# Substitutions in a minibinder against UPF0301 protein CL571_03565

The target was UPF0301 protein CL571_03565 from Alphaproteobacteria, or possibly one domain of it.

Target sequence: MKGYYLKGNIICALPQLKDIFFSRSIIYITHHNKDGAVGIVLNYKIMNIKGAELFKKLHIQDVKSQVEKEFPFHIGGPLNQNNGFILHSNDYKSEFTLKVTNKVKLTCSTDIISDIAKNKGPKKFFISLGYSGWGPGQLEEEIKNNSWINIKEELDLLFDIDSEKKWSKAIKKTGIDFTKFSSFSGNA

Starting binder sequence: PLSEETEAAIAAVAALVIKLREILEAARNTKGKAEVRFPLEKTKYEVIVEIERKGDVAYLRIYLRNLETGKRKLIVTATLDLKTGEMEVIPEN

Every structure and binding outcome described here was predicted by computation rather than measured.

## 1. Leu2Ala and Val17Ala

With Leu2Ala and Val17Ala, predicted binding was far weaker than for the starting sequence, which remained the parent. Val17, in binder helix 1, had packed against target Leu98, Thr107 and Cys108, whereas loop residue Leu2 had only grazed the target. The variant could not be placed reliably. Lost hydrophobic packing at position 17 seemed the likelier cause, although neither substitution was tested alone.

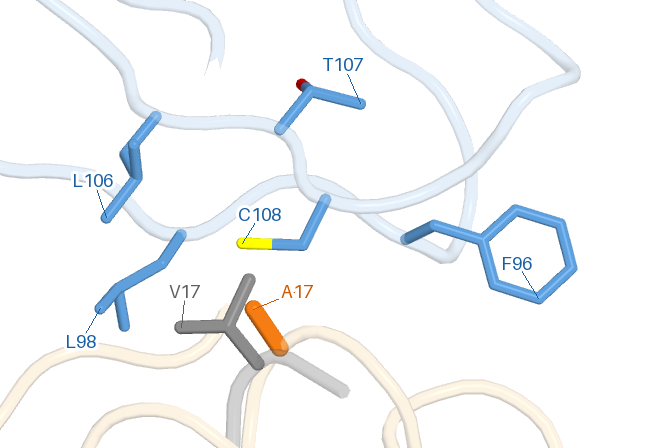
Val17Ala near target Leu98, Thr107 and Cys108, with the old side chain gray, the new one orange and target residues blue. Each close-up shows one of several predicted models, with close polar atoms joined by dashes; the text counts only contacts that most of the models share.

## 2. Leu74Lys and Gly85His

Leu74Lys with Gly85His was predicted to be severely damaging, so the parent sequence was kept. Leu74, in binder strand 4, had skimmed target Asp35, while Gly85, in strand 5, had hydrogen-bonded backbone to backbone with target Phe96. No dependable complex emerged, perhaps because such close backbone pairing left little room for histidine.

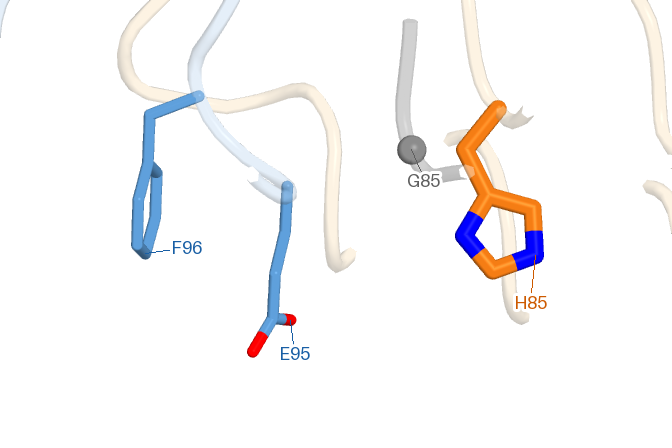
Gly85His beside target Glu95 and Phe96.

## 3. Val89Phe and Glu92Asp

The design carrying Val89Phe and Glu92Asp came out ahead in the prediction and became the parent sequence. In strand 5, the larger Phe89 packed against target His31 and Leu98, which valine had scarcely reached. Loop residue Asp92 kept the hydrogen bond to the target's Lys34 backbone without glutamate's close approach to target Asp35. Binder Val76 also gained contact with target His31. Fuller packing, less charge repulsion or both may have helped.

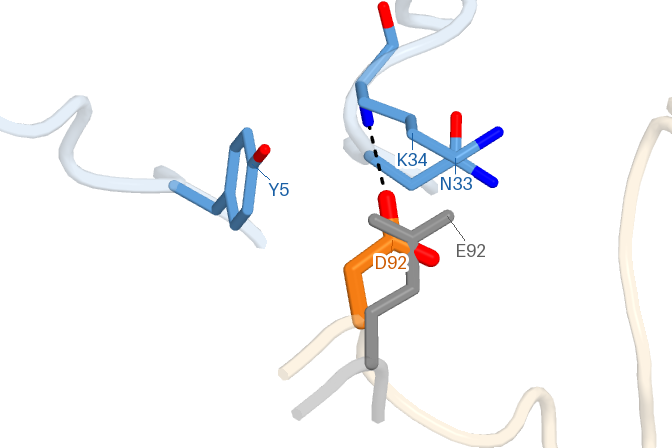
Glu92Asp with target Tyr5, Asn33 and Lys34.

## 4. Leu20Val and Asp92Glu

Leu20Val and Asp92Glu made the modelled interaction much weaker and were discarded. In helix 1, Leu20 had contacted target Phe96 and Thr97, but the shorter valine reached only Phe96. Glu92 lost the hydrogen bond to target Lys34 and returned negative charge to the vicinity of target Asp35. New packing between binder Val17 and target Leu106 apparently could not compensate.

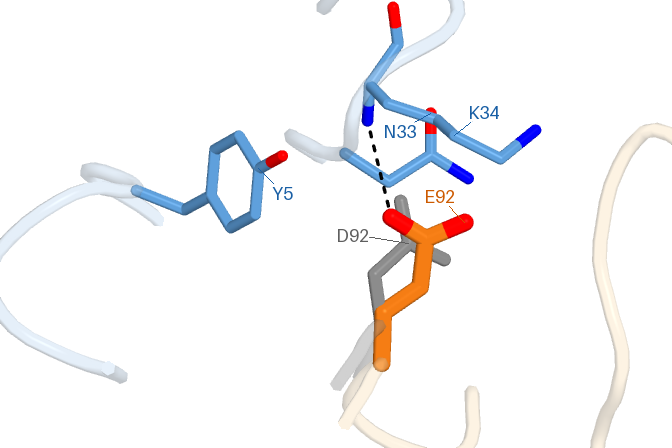
Asp92Glu with target Tyr5, Asn33 and Lys34.

## 5. Thr84Lys and Phe89Asp

The calculation favored Thr84Lys with Phe89Asp, and both were carried forward. Binder loop position 84 stayed at the fringe of target Ser94 and Glu95. Asp89 exchanged aromatic packing for a salt bridge to target Lys7 and a hydrogen bond to target His31, suggesting that this patch could also accept a polar partner.

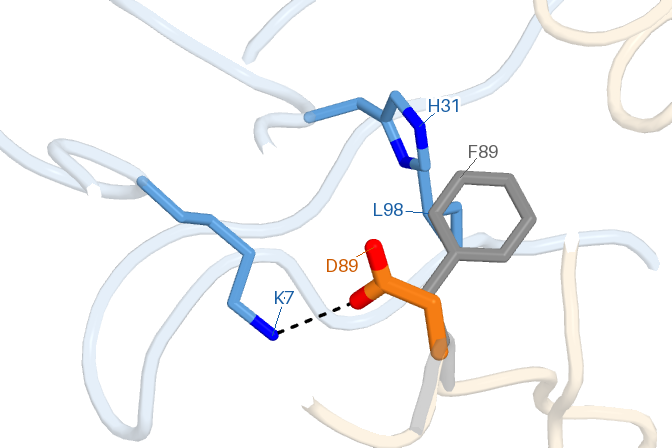
Phe89Asp among target Lys7, His31 and Leu98.

## 6. Leu16Ala and Asp89Phe

Leu16Ala combined with Asp89Phe was predicted to be advantageous, giving a new parent sequence. Phe89 gave up the polar bonds and regained packing on target His31 and Leu98, while helix position 16 had no stable target contact before or after. Binder Val17, Ile18 and Glu86 lost packing against target Thr107, Cys108 and Lys105, respectively. The contacts did not explain the gain. Since opposite exchanges at position 89 had each accompanied an improvement, neither residue was shown to be superior.

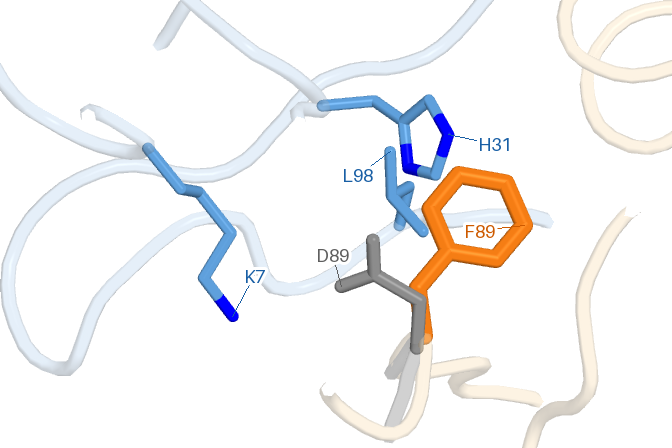
Asp89Phe among target Lys7, His31 and Leu98.

## 7. Glu7Asp and Ala14Met

Glu7Asp and Ala14Met were predicted to be tolerated, with binding about unchanged, and the parent sequence stood. Within helix 1, the shorter Asp7 lost contact with target Leu79, whereas Met14 kept target Tyr131 and extended to Val38 and Phe85. Binder Ile18 lost its packing on target Asn83. The gains and losses may have cancelled.

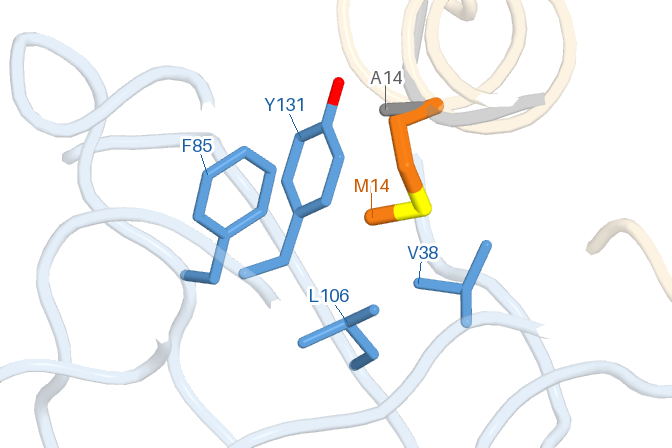
Ala14Met near target Val38, Phe85 and Tyr131.

## 8. Glu4Pro and Ile10Val

After Glu4Pro and Ile10Val, predicted binding was stronger, and both entered the parent sequence. In helix 1, Val10 retained packing on target Tyr131 and Gly133 but not Trp134, and binder Leu2 now lay against target Gly133. Position 4 made no lasting target contact with either residue. The smaller valine may have seated the helix better, or proline may have stiffened its beginning.

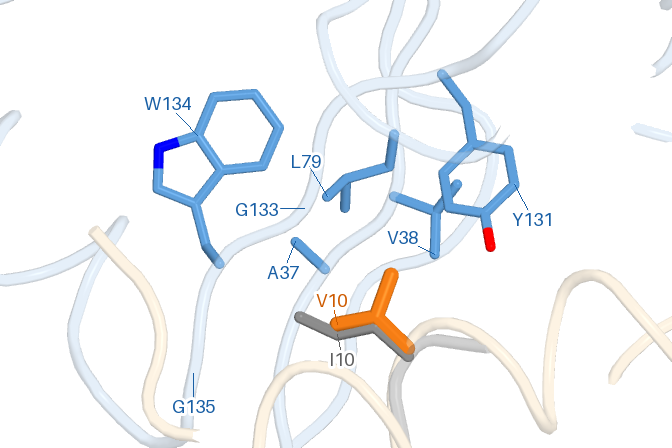
Ile10Val beside target Tyr131, Gly133 and Trp134.

## 9. Ile75Ser and Glu88Arg

Ile75Ser with Glu88Arg fell far behind in the prediction and was dropped. In the parent, the backbone of strand 4 residue Ile75 had hydrogen-bonded to target Asn33, and Glu88, in strand 5, had rested against target Lys99. The variant's placement was uncertain. Serine could still offer the backbone bond but may have destabilized the strand, while arginine may have repelled the lysine.

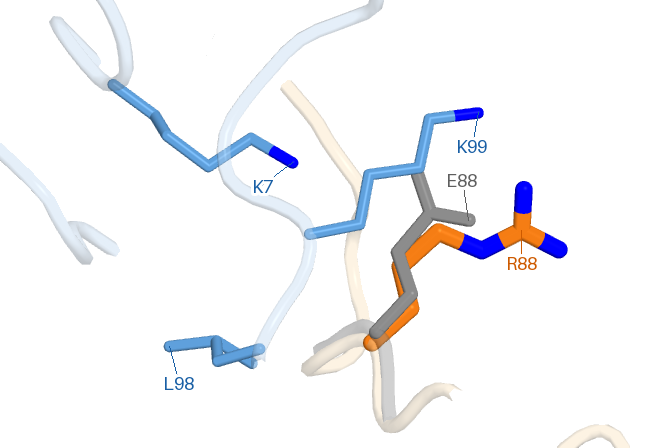
Glu88Arg near target Lys7, Leu98 and Lys99.

## 10. Val13Asn and Ile18Met

The helix substitutions Val13Asn and Ile18Met were disfavored by the calculation and not retained. Asn13 kept packing on target His31 and Val38 and added a hydrogen bond to the histidine. Met18 kept target Asn83 and Phe85 and also reached Cys108. The added contacts did not account for the result; burying a polar amide or ordering a flexible methionine may have cost more than they returned.

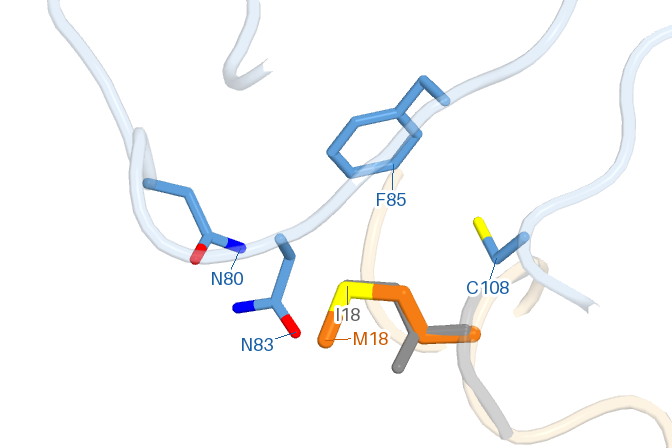
Ile18Met with target Asn83, Phe85 and Cys108.

## 11. Thr6Asn and Val76Lys

Thr6Asn and Val76Lys were predicted to be highly damaging, leaving the parent sequence in place. Helix residue Thr6 had only brushed target Trp134, Gly135 and Pro136, whereas Val76, in strand 4, had packed against target His31. The model gave no trustworthy arrangement, plausibly because a long, charged lysine fitted poorly at a compact hydrophobic contact.

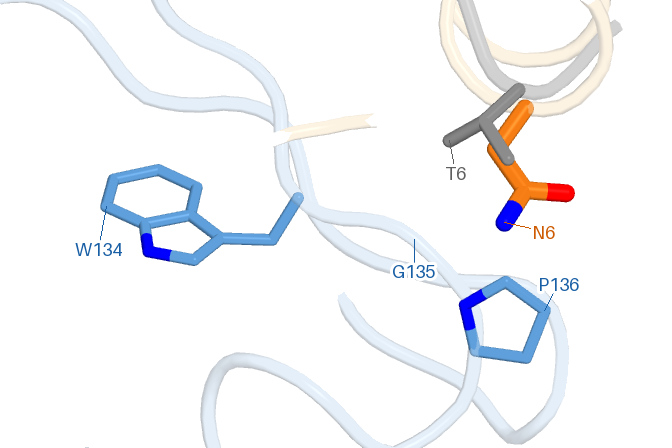
Thr6Asn beside target Trp134, Gly135 and Pro136.

## 12. Arg21Ala and Glu86Lys

With Arg21Ala and Glu86Lys, the modelled interaction became far weaker, and neither was kept. Arg21, in helix 1, had packed on target Phe96 and paired with target Asp111. Glu86, in strand 5, had lain against target Lys99 and paired with target Lys105. No reliable binding mode was found, consistent with removing these salt bridges and placing positive charge beside lysines.

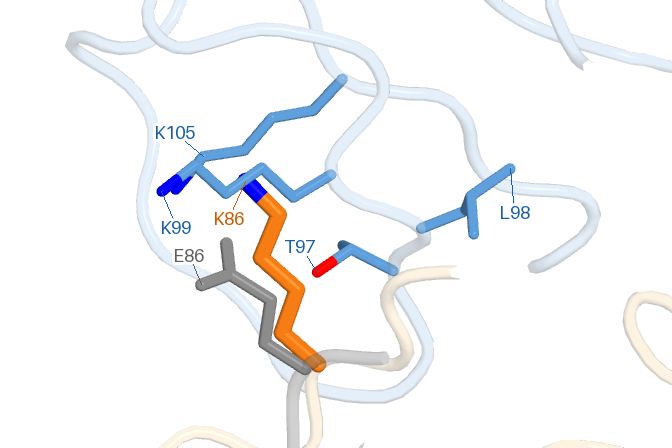
Glu86Lys, with the variant laid onto the parent's pose, near target Lys99 and Lys105.

## 13. Glu86Asp and Asp92Gln

Glu86Asp with Asp92Gln was strongly disfavored by the calculation, so the parent sequence again stood. The complex was too uncertain to assign new contacts. Aspartate preserved the charge at position 86 but may have been too short to reach target Lys105. The longer glutamine may have disturbed the fit of Asp92, which had contacted target Tyr5, Asn33 and Lys34.

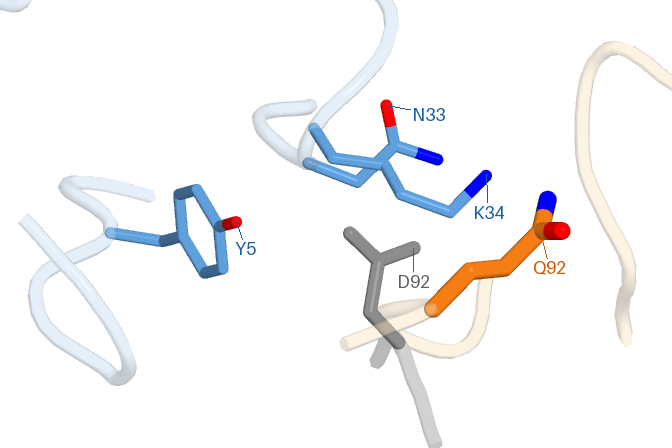
Asp92Gln with target Tyr5, Asn33 and Lys34.

## 14. Val10Ile and Phe89Val

The reversions Val10Ile and Phe89Val came out far behind in the prediction and were set aside. Ile10 regained target Trp134 but lost Tyr131, and Val89 made only glancing contact with target Lys7, His31 and Leu98. Binder Leu2, Glu7 and Val13 also lost packing on target Gly133, Leu79 and Val38, respectively, suggesting a poorer fit along both helix and strand.

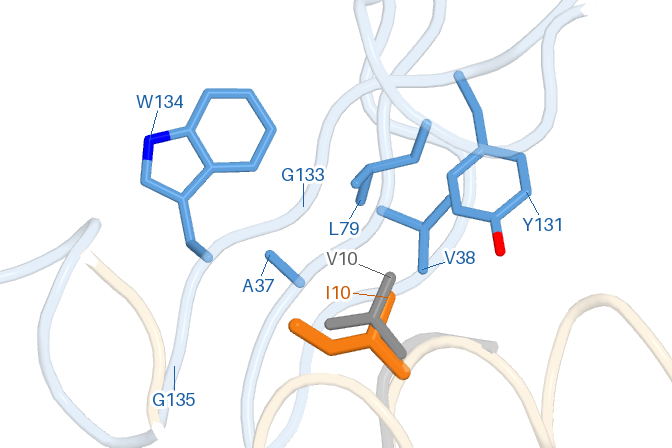
Val10Ile beside target Tyr131, Gly133 and Trp134.

## 15. Val17Ile and Ile18Val

Val17Ile and Ile18Val weakened predicted binding and were not adopted. Helix position 17 still met target Leu98 and Cys108, and position 18 still met target Asn83 and Phe85. The unchanged partners offered no explanation, although finer differences in shape may have mattered.

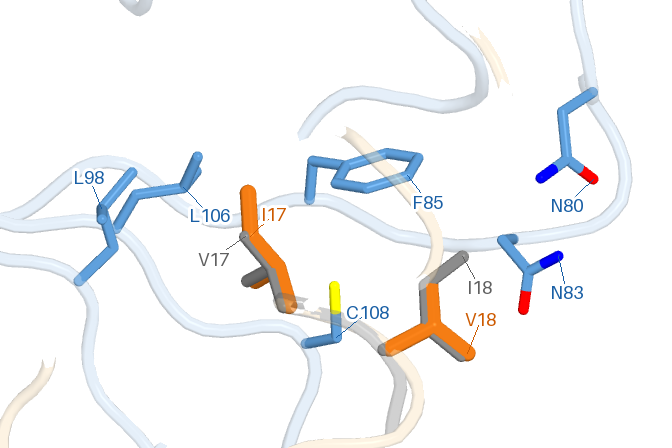
Val17Ile and Ile18Val near target Asn83, Phe85, Leu98 and Cys108.

## The resulting binder and the target's preferences

Design 8 was the best overall, with a confidently modelled interface and much stronger predicted binding than the starting sequence. It carried Glu4Pro, Ile10Val, Leu16Ala, Thr84Lys, Val89Phe and Glu92Asp.

Final binder sequence: PLSPETEAAVAAVAAAVIKLREILEAARNTKGKAEVRFPLEKTKYEVIVEIERKGDVAYLRIYLRNLETGKRKLIVTATLDLKKGEMEFIPDN

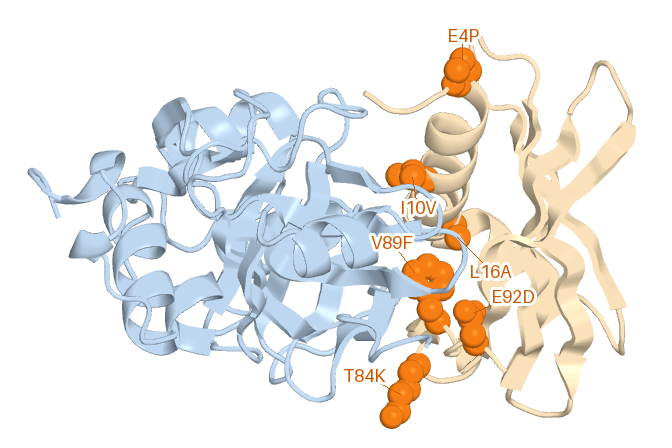
The final complex, with the target pale blue, the binder pale orange and side chains that differ from the start as orange spheres.

Because substitutions came in pairs, preferences at single positions remained inferences. Along helix 1, the predictions favored a closely fitted hydrophobic face: Val10 against target Tyr131 and Gly133, Val13 against target His31 and Val38, Val17 against target Leu98 and Cys108, Ile18 against target Phe85, and Leu20 against target Phe96 and Thr97.

In the binder's sheet, they favored backbone pairing of Gly85 and Met87 with target Phe96, Thr97 and Lys99, together with hydrophobic Ile75 and Val76. Position 89 appeared to need a side chain that engaged target His31, through either phenylalanine packing or an aspartate hydrogen bond. The favored design also kept complementary charges, with binder Arg21, Arg28, Lys73 and Glu86 facing target Asp111, Glu95, Asp35 and Lys105, respectively, and a short Asp92 bonded to the target's Lys34 backbone.

The predictions argued against shrinking binder positions 17, 20 or 21, adding bulk at 85, placing polar groups at 13, 75 or 76, putting positive charge at 86 or 88, and lengthening the side chain at 92.